Engineer: The target is an ENT domain-containing protein from Acinetobacter, and its site is a patch of helices and adjoining loops.

The target sequence is: MNVQDSQAQYILNRFKNDTWQEKQAVVETLYILGHLTNAEHTKLTQESMHIKDQVCQQEEAELFGEVYA

The starting antibody Fv is: VH: EVQLVESGGGLVQPGGSLRLSCAASGFTFSDFEMNWVRQAPGKGLEWVGEINRKSSGGTTHYAESVKGRFTISRDDSKNSLYLQMNSLKTEDTAVYYCAREDGPSERLLGEDPSKAPWGQGTTVTVSS VL: DIVMTQTPLSLSVTPGQPASISCKSSQSLVQYFGFYKLNWVLQKPGQSPQRLIYEASNRASGVPDRFSGSGSGTDFTLKISRVEAEDVGVYYCMQYEINITFGQGTKLEIK

Modelled complex:
């Protein structure tokens, strides 16, 4: 997601390849600092939670594979 | 220092139209999402709808009770929020408030977090 | 959309006694870096709503310490340790995570 605050956008870009936990920590920090509106914060959080759900599903599949392998 | 002043309320017949205005001052209006909230006589608070800031696409969302009849718009050059109300019904009778989005940004702008930025309201009466 | 359900809808309290108001959300609210997007507001007779508690548990400036907010997930509570005559009015919880939705309101009266 792109945001219009140039400082916020710069910081979000720096973490684009990081874990969902690191991305969400950045999103929360930008919101507390006043660089995100309520809707931007909600939308970016939903994106992080989507990534979290994908990672949790993959980790579950890997754990079951290891047990039976 | 943050002020929101609603205007444009009045008496209108069912099926009529009315346009409400909200003048904002004391903050950077274009940076905030804005909401309309109403309160019918003797009733609780009811959210009417929101408009996002233009930099977030300027999208709107509405309560089901007003969807298709009400339109929210904003003019950032005039620090103004609008509510166009069409096909008015008697159940639309209420005091209408404009409200700035809540959130931590109020604290970081040096504002008192105890003050929700609500206006004084403007009264709409829909009756024959 | 997130439905907020308040209980009770009406309270009649003897001065000096405690009061408690419950607010339940139809879905779990997300905890954002130690806070929830949930406020408590009071509308005194003839006035516009004013914020009492923000982020579920923080008292707004000028709000007496007899008011406290707590809760998590779907269950949030406003408590008044000793009700005073100036506390009369209608109390609303409101969520602002997805749009805005209010509880039905709880009318507090002195008996």
């Amino acid at each position: 997601m792109n945001v219009q605050d140039s400082q916020a956008q710069y910081i979000l870009n720096r973490f684009k390849n990081d874990t969902w936990q690191e991305k969400q920590a950045v999103v929360e920090t930008l919101y507390i600092l006043g660089h995100l509106t309520n809707a931007e914060h909600t939308k970016l959080t939903q994106e992080s939670m989507h990534i979290k759900d994908q990672v949790c599903q993959q980790e579950e599949a890997e754990l079951f594979g290891e047990v039976y392998a | 220092e943050v002020q929101l002043v609603e205007s444009g309320g009045g008496l209108v017949q069912p099926g009529g139209s009315l346009r409400l205005s909200c003048a904002a001052s004391g903050f950077t209006f274009s940076d905030f999402e804005m909401n309309w909230v109403r309160q019918a006589p003797g009733k609780g608070l009811e959210w009417v709808g929101e408009i996002n800031r233009k930099s977030s696409g300027g999208t709107t969302h509405y309560a089901e009770s007003v969807k298709g009849r009400f339109t929210i718009s904003r003019d950032d050059s005039k620090n103004s929020l609008y509510l166009q109300m069409n096909s008015l019904k008697t159940e639309d009778t209420a005091v209408y408030y404009c409200a700035r989005e809540d959130g931590p940004s109020e604290r970081l702008l040096g504002e008192d977090p105890s003050k929700a930025p609500w206006g004084q309201g403007t009264t709409v009466t829909v009756s024959s | 959309d997130i439905v907020m359900t308040q209980t009770p809808l009406s309270l009649s309290v003897t001065p000096g006694q405690p009061a408690s108001i419950s607010c339940k959300s139809s879905q779990s609210l997300v905890q954002y870096f130690g806070f929830y997007k949930l406020n408590w507001v009071l509308q005194k007779p003839g006035q516009s709503p004013q914020r009492l508690i923000y982020e579920a548990s923080n008292r707004a400036s000028g709000v007496p310490d007899r008011f406290s907010g707590s809760g998590s997930g779907t269950d949030f509570t406003l408590k008044i340790s000793r009700v005073e005559a100036e506390d009369v009015g209608v109390y609303y919880c409101m969520q602002y995570e997805i749009n805005i939705t209010f509880g039905q309101g709880t009318k507090l009266e002195i008996k």

Analyst: The site centres on target Tyr31 through Thr45, where a loop including Gly34, Leu36 and Thr37 links two helical stretches. Antibody numbering is sequential along each chain. Every structure and effect on binding here is computed rather than measured.

Engineer: What does light-chain Y96V do in CDR-L3?

Analyst: The tyrosine's backbone hydrogen-bonds to target Asn38. The mutant scores below the starting design, our reference. No reliable pose emerges, but valine may be too small to support this loop.

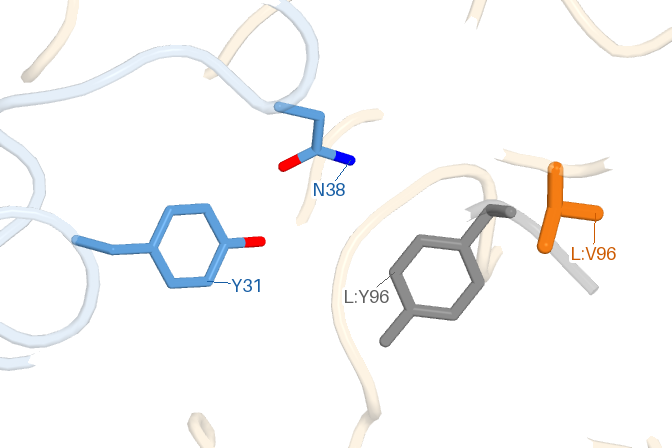
Light-chain Y96V is shown near target Tyr31 and Asn38, with the old side chain gray, the new one orange and target residues blue. Each close-up shows one of several predicted models, with close polar atoms joined by dashes; only those that persist from model to model count as bonds in the text.

Engineer: And heavy-chain N52G, in CDR-H2?

Analyst: The asparagine only grazes target Ala39. Glycine is predicted to impair binding and leaves the pose uncertain. So faint a contact explains little, though glycine could loosen the loop.

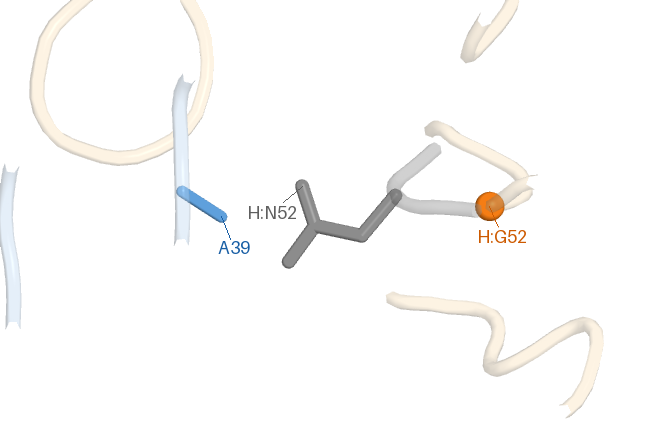
Heavy-chain N52G is shown near target Ala39.

Engineer: What about light-chain Y96L?

Analyst: This again replaces the tyrosine whose backbone bonds to target Asn38. It comes out behind in the prediction, without a dependable pose. Since neither aliphatic residue substitutes, the aromatic ring or its hydroxyl may matter.

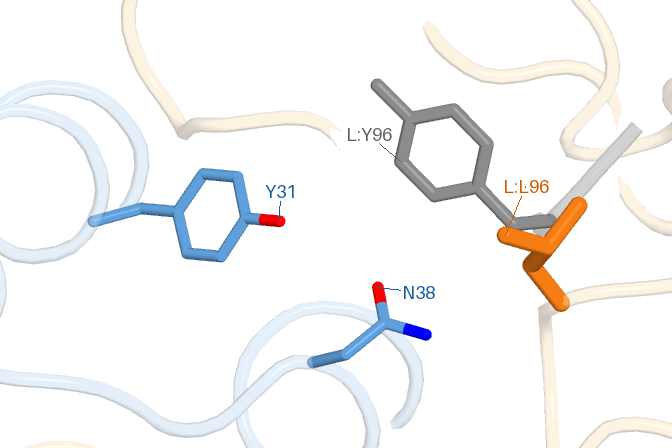
Light-chain Y96L appears with target Tyr31 and Asn38.

Engineer: How does heavy-chain S55N fare?

Analyst: This CDR-H2 serine rests against target Gln4. The modelled interaction gets weaker. The new contacts are uncertain, but a larger side chain might crowd the spot.

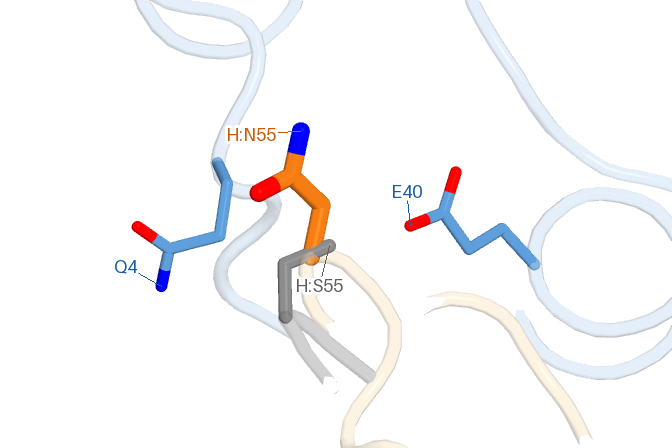
Heavy-chain S55N is overlaid on the earlier pose, near target Gln4 and Glu40.

Engineer: What happens with heavy-chain E33D, in CDR-H1?

Analyst: The glutamate lies against target Thr37 and Ala39, hydrogen-bonding to the former and to the latter's backbone. The mutant scores far above the start and becomes the reference. Aspartate merely brushes target Thr37, but the backbone of heavy-chain Asp102 now bonds to target Asn38, and light-chain Glu97 gains a backbone-to-backbone bond with target Ala39. Light-chain Lys37 and Tyr96 lose their bonds to target Asn38. Shortening the acid by one carbon probably lets the whole interface settle differently.

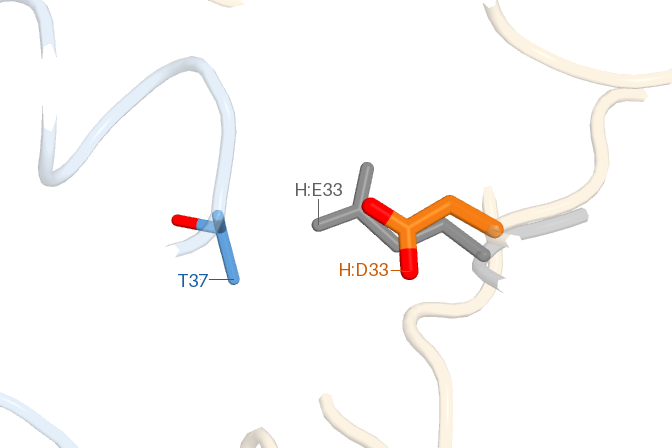
Heavy-chain E33D is shown by target Thr37, with the old binder overlaid on the new pose.

Engineer: And heavy-chain R53K, in CDR-H2?

Analyst: In the reference, arginine hydrogen-bonds to the backbone of target Gly34. Predicted binding is about level, so arginine stays. Lysine keeps that bond, although heavy-chain Thr59 loses contact with target Gln4. Either flexible, positive donor seems to serve.

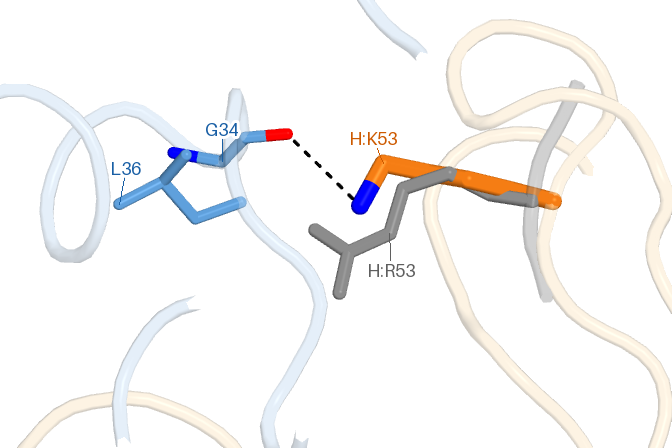
Heavy-chain R53K appears beside target Gly34 and Leu36.

Engineer: What does light-chain Y32V do in CDR-L1?

Analyst: The tyrosine leans on target His41. Expected affinity is essentially unchanged, and the replacement is not kept. Valine touches target His41 and Thr45, suggesting that a smaller nonpolar group suffices here.

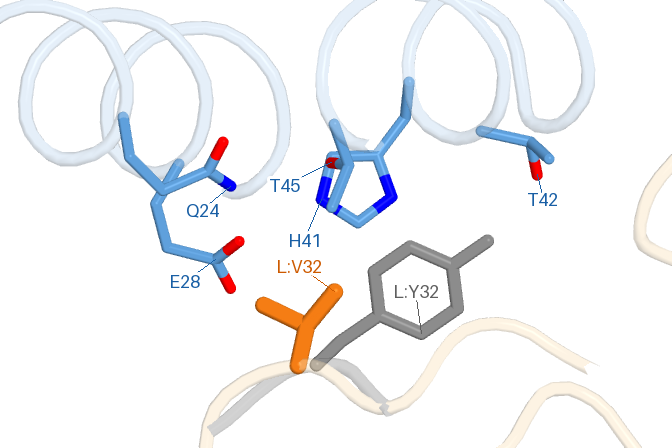
Light-chain Y32V is shown with target residues including His41 and Thr45.

Engineer: How about heavy-chain D102T, in CDR-H3?

Analyst: The aspartate bonds to target Asn38 through its backbone. Threonine is expected to reduce affinity. It loses that bond and only skims target Tyr31, while light-chain Tyr96 loses its packing against target Asn38. Branching close to the backbone may shift the loop.

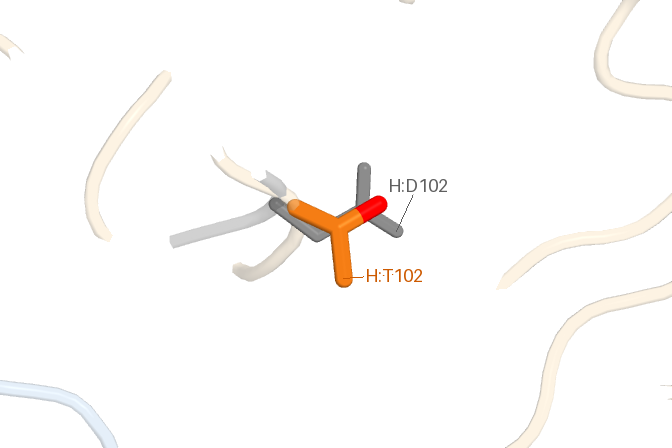
Heavy-chain D102T is shown with no target residue close enough to draw.

Engineer: And next door, heavy-chain G103N?

Analyst: The glycine makes glancing contact with target Tyr31 and Asn38. Asparagine is predicted to improve binding and joins the reference. It adds a light touch on target Leu36, while heavy-chain Thr59 parts from target Gln4. These contacts hardly explain the gain, though replacing glycine may steady CDR-H3.

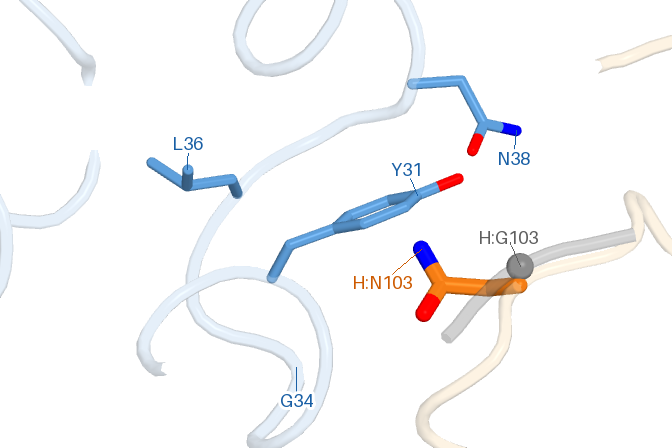
Heavy-chain G103N appears among target Tyr31, Gly34, Leu36 and Asn38.

Engineer: What comes of light-chain V30T?

Analyst: This CDR-L1 valine nestles against target Thr42, Thr45 and Gln46. The mutant scores below the reference. Threonine retains only the Thr45 contact, and light-chain Glu97 loses its bond to target Ala39. The two side chains have similar shapes, so this helix face probably prefers a methyl to a hydroxyl.

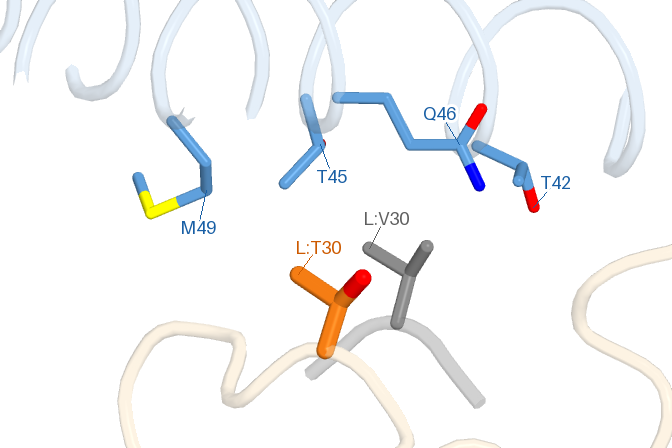
Light-chain V30T is shown with target Thr42, Thr45, Gln46 and Met49.

Engineer: What about heavy-chain R53Y?

Analyst: The arginine now bonds to the backbones of target Gly34 and Leu36. The modelled interaction gets much weaker. Tyrosine keeps the Gly34 bond and lies against target Thr37, but misses Leu36. Given that lysine is tolerated, a flexible, positive side chain likely suits this loop's carbonyls better than a rigid ring.

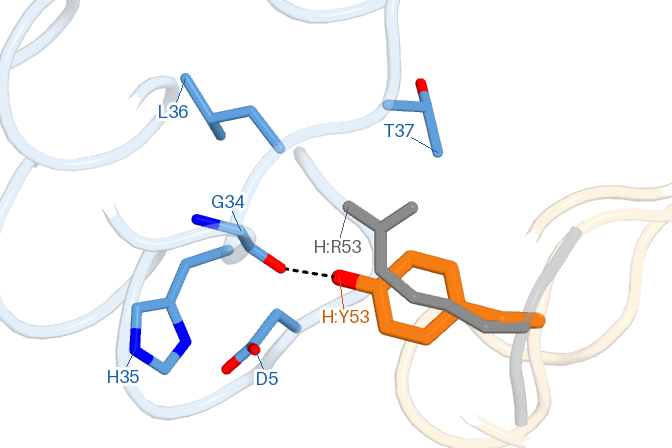
Heavy-chain R53Y appears with target residues including Gly34, Leu36 and Thr37.

Engineer: How does heavy-chain N52G behave in the present reference?

Analyst: Here the asparagine sits against target Thr37. The mutant comes out far behind in the prediction, with no trustworthy pose. Removing the side chain plausibly costs both that packing and some loop rigidity.

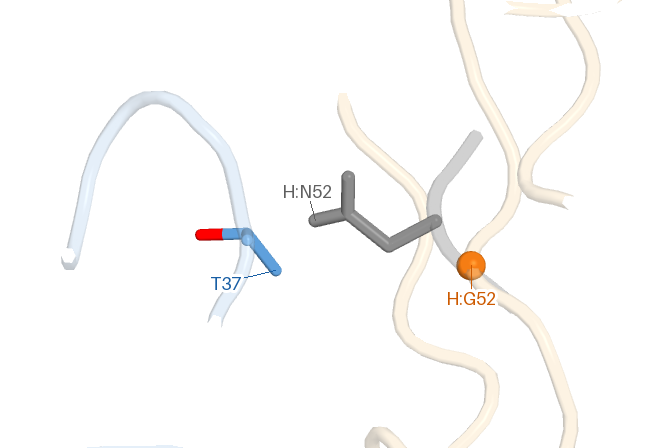
Heavy-chain N52G is shown beside target Thr37.

Engineer: And heavy-chain D102H?

Analyst: The aspartate's contact is still its backbone bond to target Asn38. Histidine scores about even with the reference and is not adopted. The bond survives, suggesting that backbone placement matters more here than negative charge.

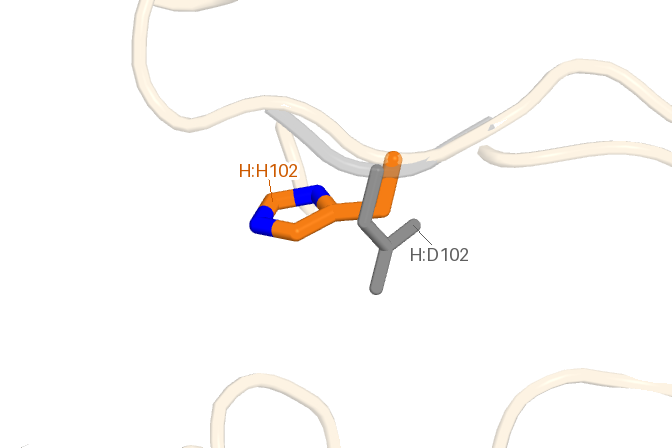
Heavy-chain D102H appears without any target residue in drawing range.

Engineer: What does heavy-chain P104F do?

Analyst: This CDR-H3 proline presses against target Tyr31. Phenylalanine is expected to reduce affinity sharply. Yet it contacts target Tyr31 and Ile32, its backbone bonds to Tyr31, and heavy-chain Asn103 gains packing there too. The contacts do not explain the loss; proline's ring may be holding the loop in a useful shape.

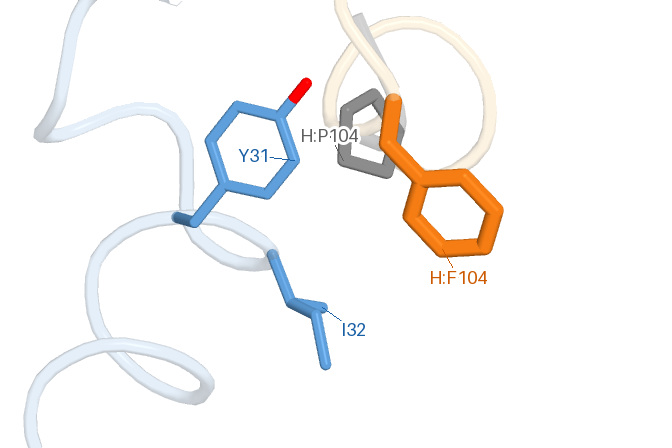
Heavy-chain P104F is shown with target Tyr31 and Ile32.

Engineer: How about heavy-chain S56Q, in CDR-H2?

Analyst: The serine scarcely reaches target Gln4 and Thr37. Glutamine is predicted to impair binding severely, despite bonding to the backbone of target Gly34 and contacting target His35 and Thr37. The cause is unclear, but fitting in a longer polar group may cost more than those contacts repay.

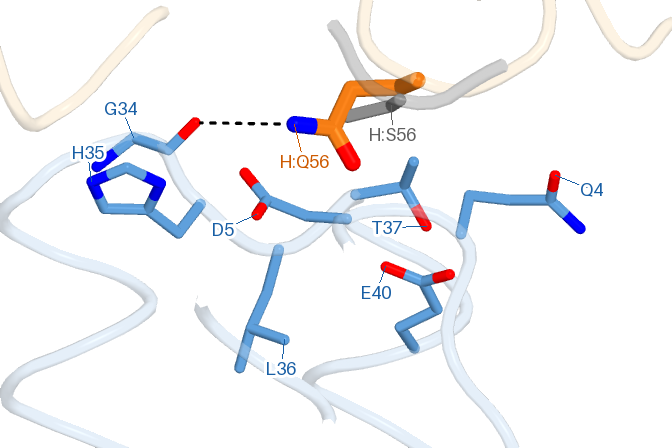
Heavy-chain S56Q appears with target residues including Gln4, Gly34, His35 and Thr37.

Engineer: And light-chain K37P, in CDR-L1?

Analyst: The lysine lies against target Tyr31, Asn38 and His41, and hydrogen-bonds to target His41 and Thr42. The mutant scores far below the reference and cannot be placed with confidence. Proline lacks lysine's reach and donor group, so it probably forfeits those bonds and may distort the backbone.

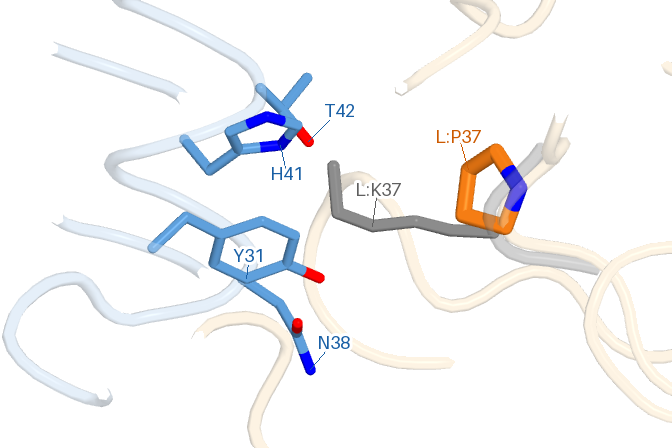
Light-chain K37P is overlaid on the earlier pose, near target Tyr31, Asn38, His41 and Thr42.

Engineer: What happens with heavy-chain D102K?

Analyst: Again the aspartate's backbone bonds to target Asn38. With lysine, the modelled interaction gets far weaker. It makes no stable target contact, and target Asn38 also loses its bond to heavy-chain Glu101 and its packing with light-chain Tyr96. Like threonine, and unlike histidine, lysine seems to disturb the arrangement around that asparagine.

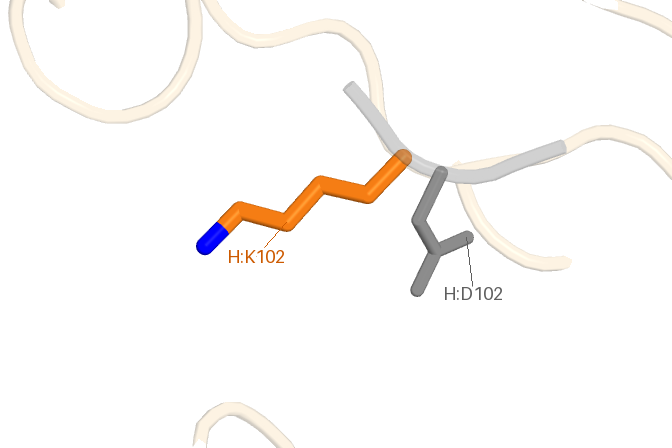
Heavy-chain D102K is shown with no target residue near enough to include.

Engineer: How does light-chain E97N fare, in CDR-L3?

Analyst: The glutamate rests on target Thr42, and its backbone bonds to that residue and to the backbone of target Ala39. Asparagine comes out ahead in the prediction and is carried forward. It keeps both Thr42 contacts but drops the Ala39 bond. Packing is also lost between light-chain Lys37 and target Asn38, and between light-chain Ile98 and target Ala39. Those losses do not account for a gain; a shorter, neutral side chain may be easier to accommodate.

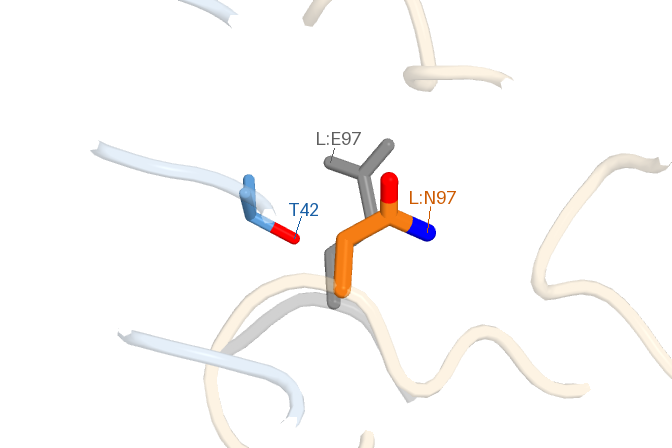
Light-chain E97N appears next to target Thr42.

Engineer: Which design is best overall?

Analyst: The one combining heavy-chain E33D/G103N with light-chain E97N. It scores far above the start, and its predicted interface is moderately confident. In that model, heavy-chain Asn103 hydrogen-bonds to target Asn38 and the backbone of target Leu36.

Its sequence is: VH: EVQLVESGGGLVQPGGSLRLSCAASGFTFSDFDMNWVRQAPGKGLEWVGEINRKSSGGTTHYAESVKGRFTISRDDSKNSLYLQMNSLKTEDTAVYYCAREDNPSERLLGEDPSKAPWGQGTTVTVSS VL: DIVMTQTPLSLSVTPGQPASISCKSSQSLVQYFGFYKLNWVLQKPGQSPQRLIYEASNRASGVPDRFSGSGSGTDFTLKISRVEAEDVGVYYCMQYNINITFGQGTKLEIK

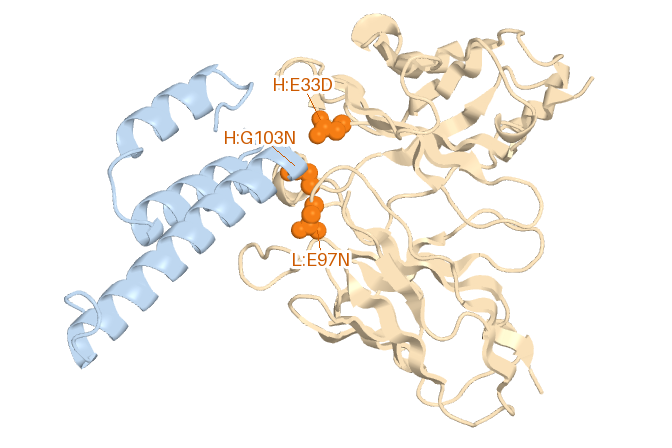
The whole final complex shows the target in pale blue and the binder in pale orange, with side chains that differ from the start as orange spheres.

Engineer: So what does this target want from a binder?

Analyst: The predictions favor a polar network around target Asn38, built from heavy-chain Glu101, Asn103 and the backbone of Asp102, with aromatic light-chain Tyr96 alongside. Long, positive donors flank it: heavy-chain Arg53 at the target's Gly34 backbone, and light-chain Lys37 at target His41 and Thr42. Compact nonpolar residues suit the helices, with heavy-chain Pro104 on target Tyr31 and Ile32, and light-chain Val30 on target Thr42 and Thr45.

They also favor aspartate over glutamate at heavy-chain 33, asparagine at heavy-chain 52 and light-chain 97, and small serines at heavy-chain 55 and 56. They disfavor bulky rings at heavy-chain 53 and 104, a hydroxyl at light-chain 30, proline at light-chain 37, and replacements that break the backbone bond at heavy-chain 102. Extra contacts alone are a poor guide to predicted affinity.